User: The target is a DNA-binding helix-turn-helix protein from the Terrabacteria group.

Target sequence: MNKEEWYMKLGNSLFQARRKSGLSQEAVAEKLGVSRQTVSKWETDETVPDICQSKKMAVFYNMTLDDLIDFDLEQNKIQEIIEKRMNLWKKN

Starting nanobody, numbered sequentially: QVQLVESGGGLVQPRGSLRLSCAASGFTSSIDYMSWYRQAPGKEREMVSTINVRKGIINYSDSVKGRFTISRDNAKNTVYLHMNSLKPEDTAVYYCNANTDDEEPWGQGTQVTVSS

Expert: All structures and effects on binding discussed here are computational predictions, not measurements.

User: What happens if the binder takes I to S at position 57 and N to S at position 99?

Expert: Predicted affinity falls. I57 in CDR2 rests against target N12, and N99 in CDR3 against target F15. Two short serines may cover these residues poorly, but the candidate has no reliable pose to confirm that.

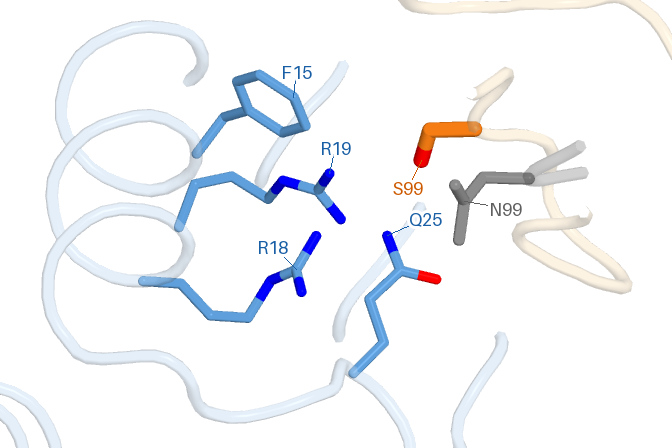
N to S at 99 near target F15 and Q25, with old side chains gray, new ones orange and target residues blue. Each close-up shows one of several predicted models, with close polar atoms joined by dashes; the text counts only contacts that most of the models share.

User: Back on the starting design, what about D to T at 102 and E to D at 103?

Expert: The pair is computed to be favorable and becomes the best design so far. In CDR3, position 102 trades a backbone hydrogen bond to target R36 for a faint contact, while 103 still only grazes R36. These contacts don't explain the gain.

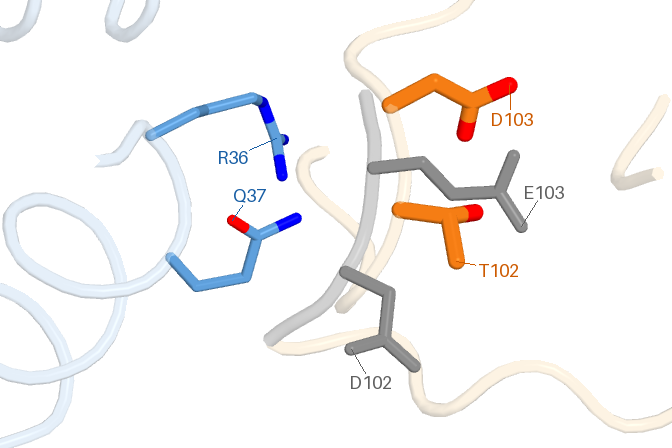
D to T at 102 and E to D at 103 beside target R36 and Q37.

User: Next, N to D at 99 and E to D at 104?

Expert: The calculation strongly disfavors this, and no dependable pose emerges. E104 in CDR3 forms salt bridges with target R18 and R19 and hydrogen-bonds to Q25's backbone. Aspartate keeps the charge but may lack the reach, while D99 would put a charge against target F15's nonpolar ring.

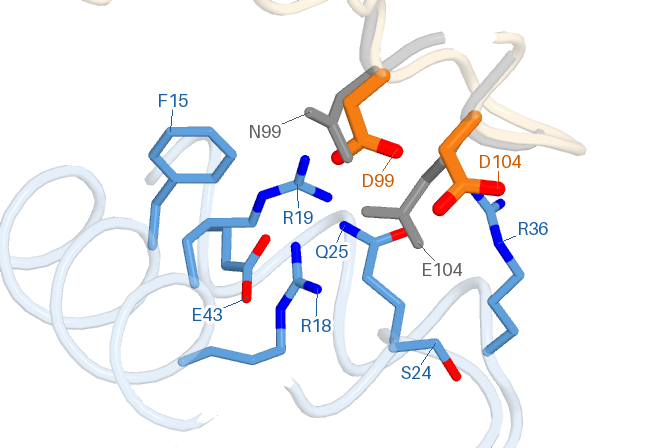
N to D at 99 and E to D at 104 on the earlier pose, near target F15, R18 and R19.

User: And Y to A at 33 with D to Q at 103?

Expert: Predicted affinity drops sharply. Y33 in CDR1 lies against target N12, F15 and E43 and hydrogen-bonds to E43's backbone. Alanine has neither ring nor hydroxyl, a likelier cause than altering the peripheral D103, though the new pose is uncertain.

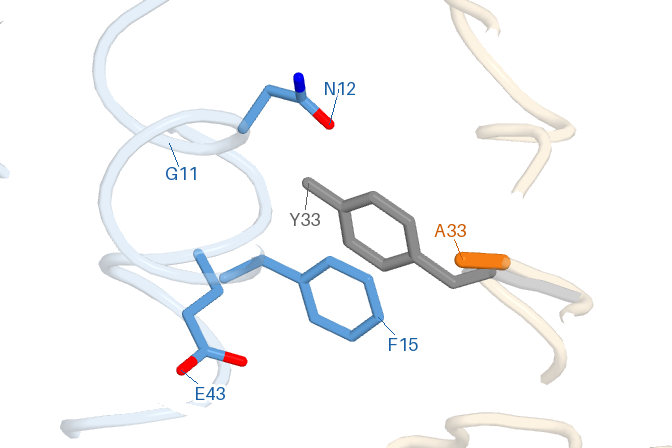
Y to A at 33 on the earlier pose, among target N12, F15 and E43.

User: How does N to Q at 97 fare?

Expert: Predicted affinity is essentially unchanged, so N97 stays. Either amide at this CDR3 position hydrogen-bonds to target R19. With the longer one, binder E104 gains contact with target S24 but loses its R19 salt bridge, and binder N99 leaves target F15.

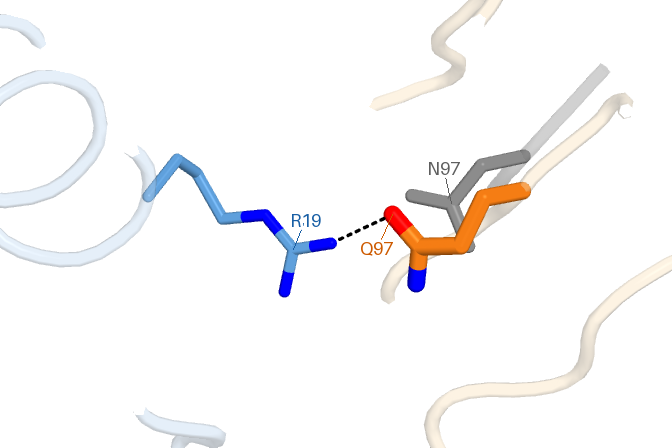
N to Q at 97 beside target R19.

User: What about Y to W at 33 and D to S at 103?

Expert: This is computed to be highly unfavorable, with no trustworthy pose. Tryptophan is aromatic but bulkier, and lacks tyrosine's hydroxyl for bonding to the target backbone at E43. The serine's share of the loss is unknown.

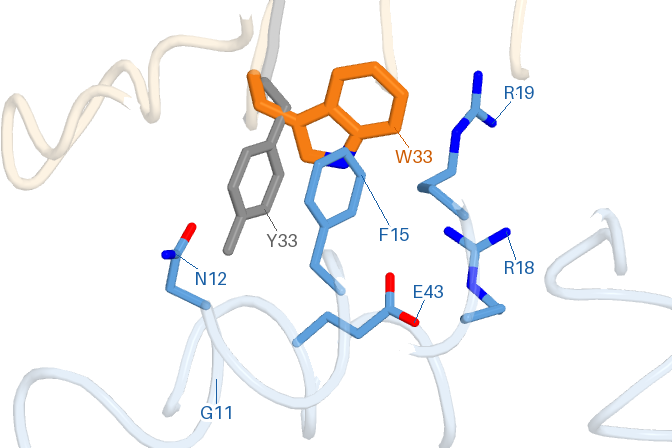
Y to W at 33 on the earlier pose, near target N12, F15 and E43.

User: Suppose N to Q at 52 and R to K at 54?

Expert: The calculation favors them, and both carry forward. In CDR2, Q52 brushes target T44 where N52 had no stable contact, and neither residue at 54 holds the target steadily in these models. Binder D32 gains a hydrogen bond to target S40, so the benefit may be indirect.

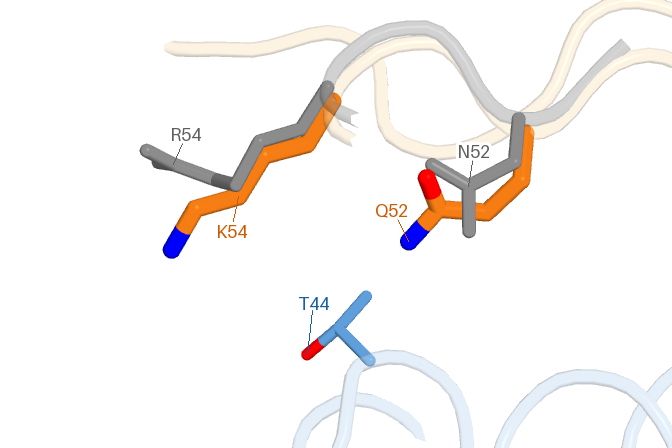
N to Q at 52 and R to K at 54 near target T44.

User: And N to D at 59?

Expert: Predicted affinity falls steeply, leaving no credible pose. N59 in CDR2 hydrogen-bonds to target N12 and Q16. Aspartate is similar in size, but charged and unable to donate side-chain hydrogen bonds, which suggests this site needs the neutral amide.

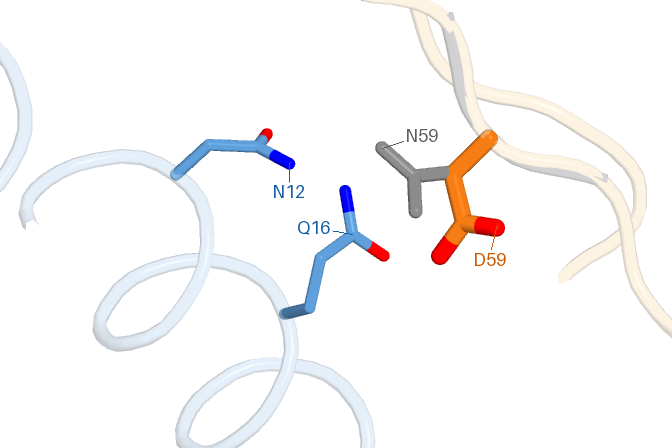
N to D at 59 on the earlier pose, beside target N12 and Q16.

User: What do D to S at 32 and I to R at 57 do?

Expert: Together they are disfavored by the calculation. In CDR1, S32 loses the hydrogen bond to target S40 and only skims T44. R57 keeps contact with target N12 and gains a salt bridge to D72, but gives up isoleucine's packing on K9. The new bridge apparently doesn't repay the losses.

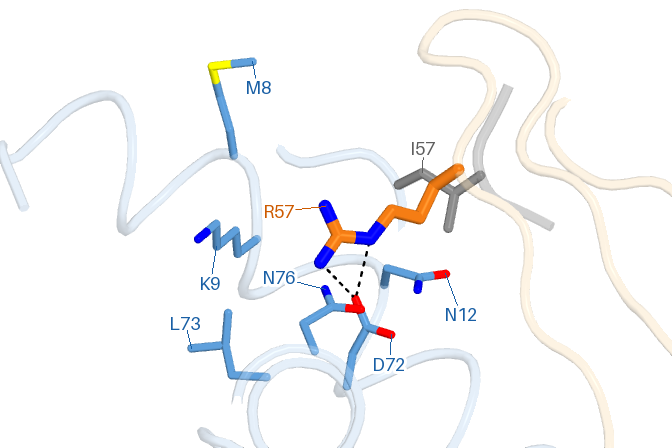
I to R at 57 near target K9, N12 and D72.

User: How about T to V at 50?

Expert: The change is computed to be very unfavorable, and the pose becomes unreliable. T50 in CDR2 sits against target F15 and hydrogen-bonds to Q16. Valine has nearly the same shape with a methyl replacing the hydroxyl, so that hydrogen bond probably matters.

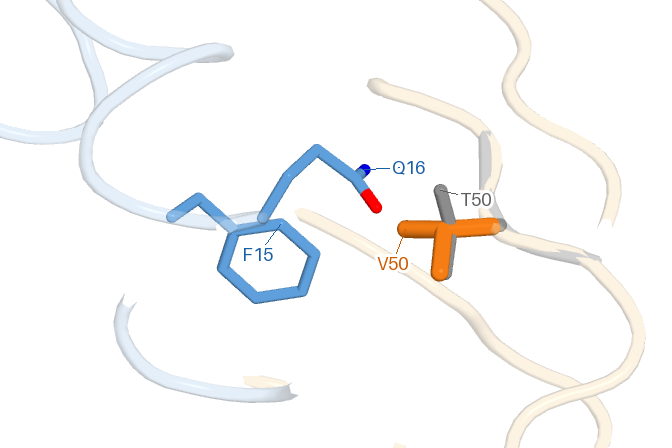
T to V at 50 on the earlier pose, beside target F15 and Q16.

User: Consider D to H at 32, K to L at 54 and N to A at 99.

Expert: Predicted affinity rises, making this the best design so far. H32 still rests on target T44 but lacks the S40 bond, L54 makes no stable contact, and A99 only grazes target F15. Binder E104 loses its bond to target Q25 and nears the like-charged E26. The contacts leave the improvement unexplained.

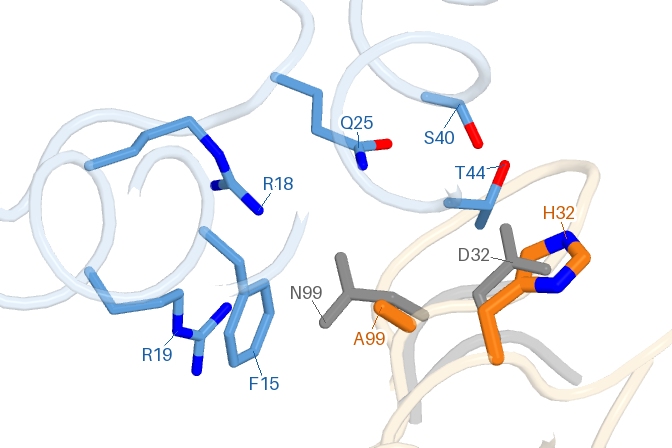
D to H at 32 and N to A at 99 near target F15, S40 and T44.

User: Then Y to V at 33 with D to G at 101?

Expert: The calculation weighs heavily against this candidate and gives no firm pose. Valine cannot match tyrosine's reach across target N12, F15 and E43. D101 in CDR3 bonds to target R36 through its backbone, which glycine retains but may make too flexible.

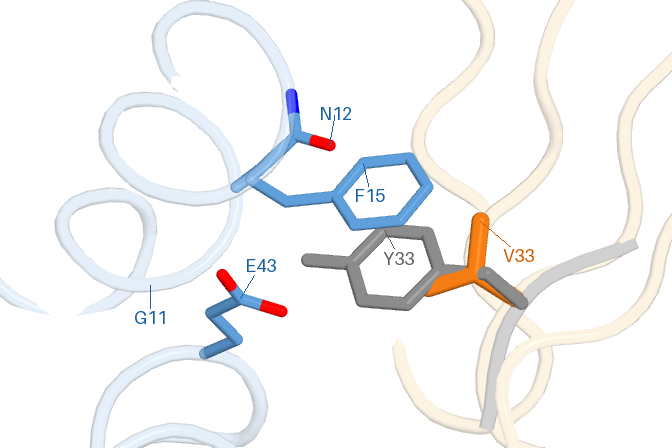
Y to V at 33 on the earlier pose, near target N12, F15 and E43.

User: What of Y to P at 33 and E to P at 104?

Expert: Predicted affinity plunges, and placement on the target is uncertain. The prolines remove both the tyrosine ring and the acid that pairs with target R18 and R19, and could also distort their loops.

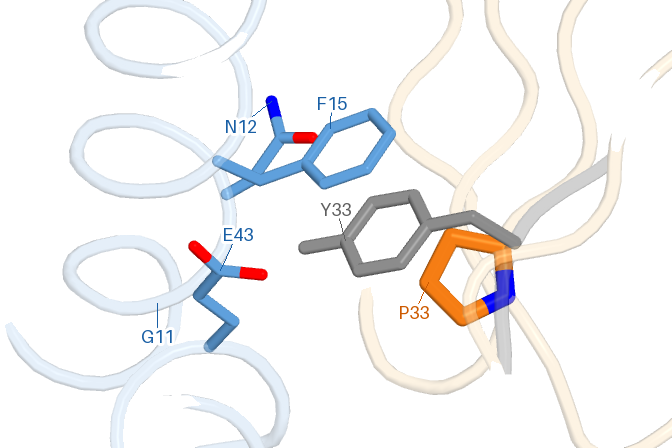
Y to P at 33 on the earlier pose, facing target N12, F15 and E43.

User: And S to K at 35, T to S at 100 and D to G at 103?

Expert: These are strongly disfavored by the calculation, with no convincing pose. The original contacts are all light: binder S35 with target F15, T100 with R36 and S40, and D103 with R36. Lysine in CDR1 might crowd F15 or repel target R18 and R19, but its effect isn't isolated.

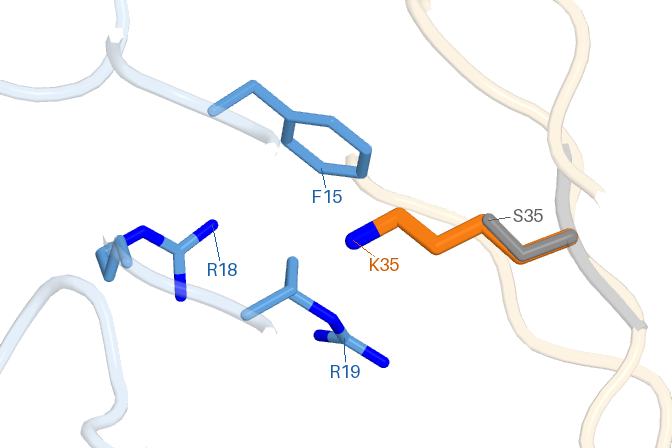
S to K at 35 on the earlier pose, near target F15, R18 and R19.

User: What about D to K at 101 and D to Y at 103?

Expert: A large fall in affinity is predicted. Two acids near target R36 give way to a positive charge and a bulky ring. Repulsion or crowding is plausible, though no pose is secure enough to tell.

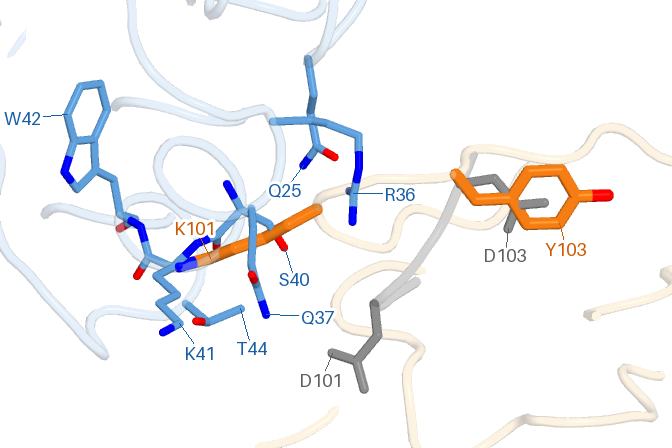
D to K at 101 and D to Y at 103 on the earlier pose, around target R36 and S40.

User: How do Y to L at 33 and I to V at 57 fare?

Expert: They are computed to be deeply unfavorable, without a settled pose. Leucine is hydrophobic but cannot make tyrosine's hydrogen bond to target E43, and valine offers less surface to target K9 and N12.

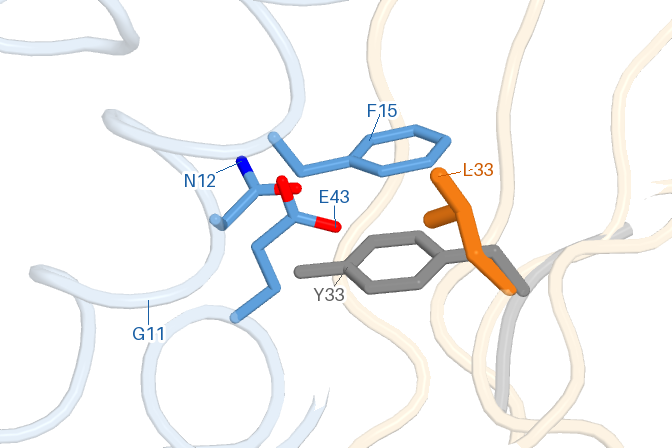
Y to L at 33 on the earlier pose, near target N12, F15 and E43.

User: And A to N at 99?

Expert: The calculation favors it, so the change is kept. Where alanine only skimmed target F15, asparagine lies against it and hydrogen-bonds to Q25. That seems to outweigh the lost contacts of binder Y33, N59 and E104 with target E43, D72 and Q25, respectively. It also suggests the earlier three-change gain came despite alanine.

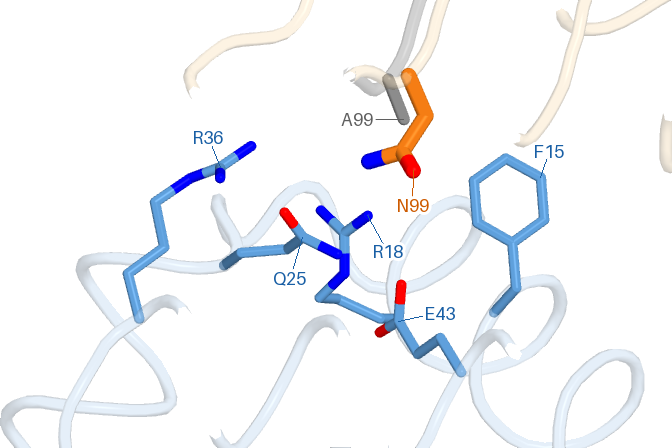
A to N at 99 beside target F15 and Q25.

User: Which design is best overall, and what does this target want?

Expert: That last candidate is best, with a confidently modelled interface and predicted affinity far above the start. It carries H32, Q52, L54, T102 and D103.

Final sequence: QVQLVESGGGLVQPRGSLRLSCAASGFTSSIHYMSWYRQAPGKEREMVSTIQVLKGIINYSDSVKGRFTISRDNAKNTVYLHMNSLKPEDTAVYYCNANTDTDEPWGQGTQVTVSS

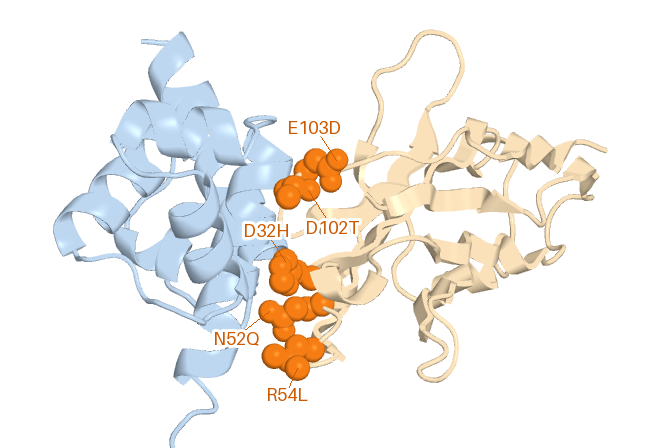
The final complex, with the target pale blue, the binder pale orange and side chains that differ from the start as orange spheres.

The predictions favor surrounding target F15 with side chains that both pack and hydrogen-bond: binder Y33 reaching the target backbone, T50 bonding to Q16 and N99 bonding to Q25. Alongside, they favor the neutral amide N59 for target N12 and Q16, and hydrophobic I57 against K9 and N12.

The modelled interface also pairs binder E104 with target R18 and R19, and binder K55 with target D45. Binder Y37 and an amide at 97 bond to R19, and D101's backbone bonds to R36. Positions 37 and 55 are never varied.

The clearest things to avoid are removing the hydroxyl at 50 and making 59 acidic. Replacing Y33, altering E104 or putting lysine at 35 or 101 also looks costly in the predictions, though each is seen only alongside other changes.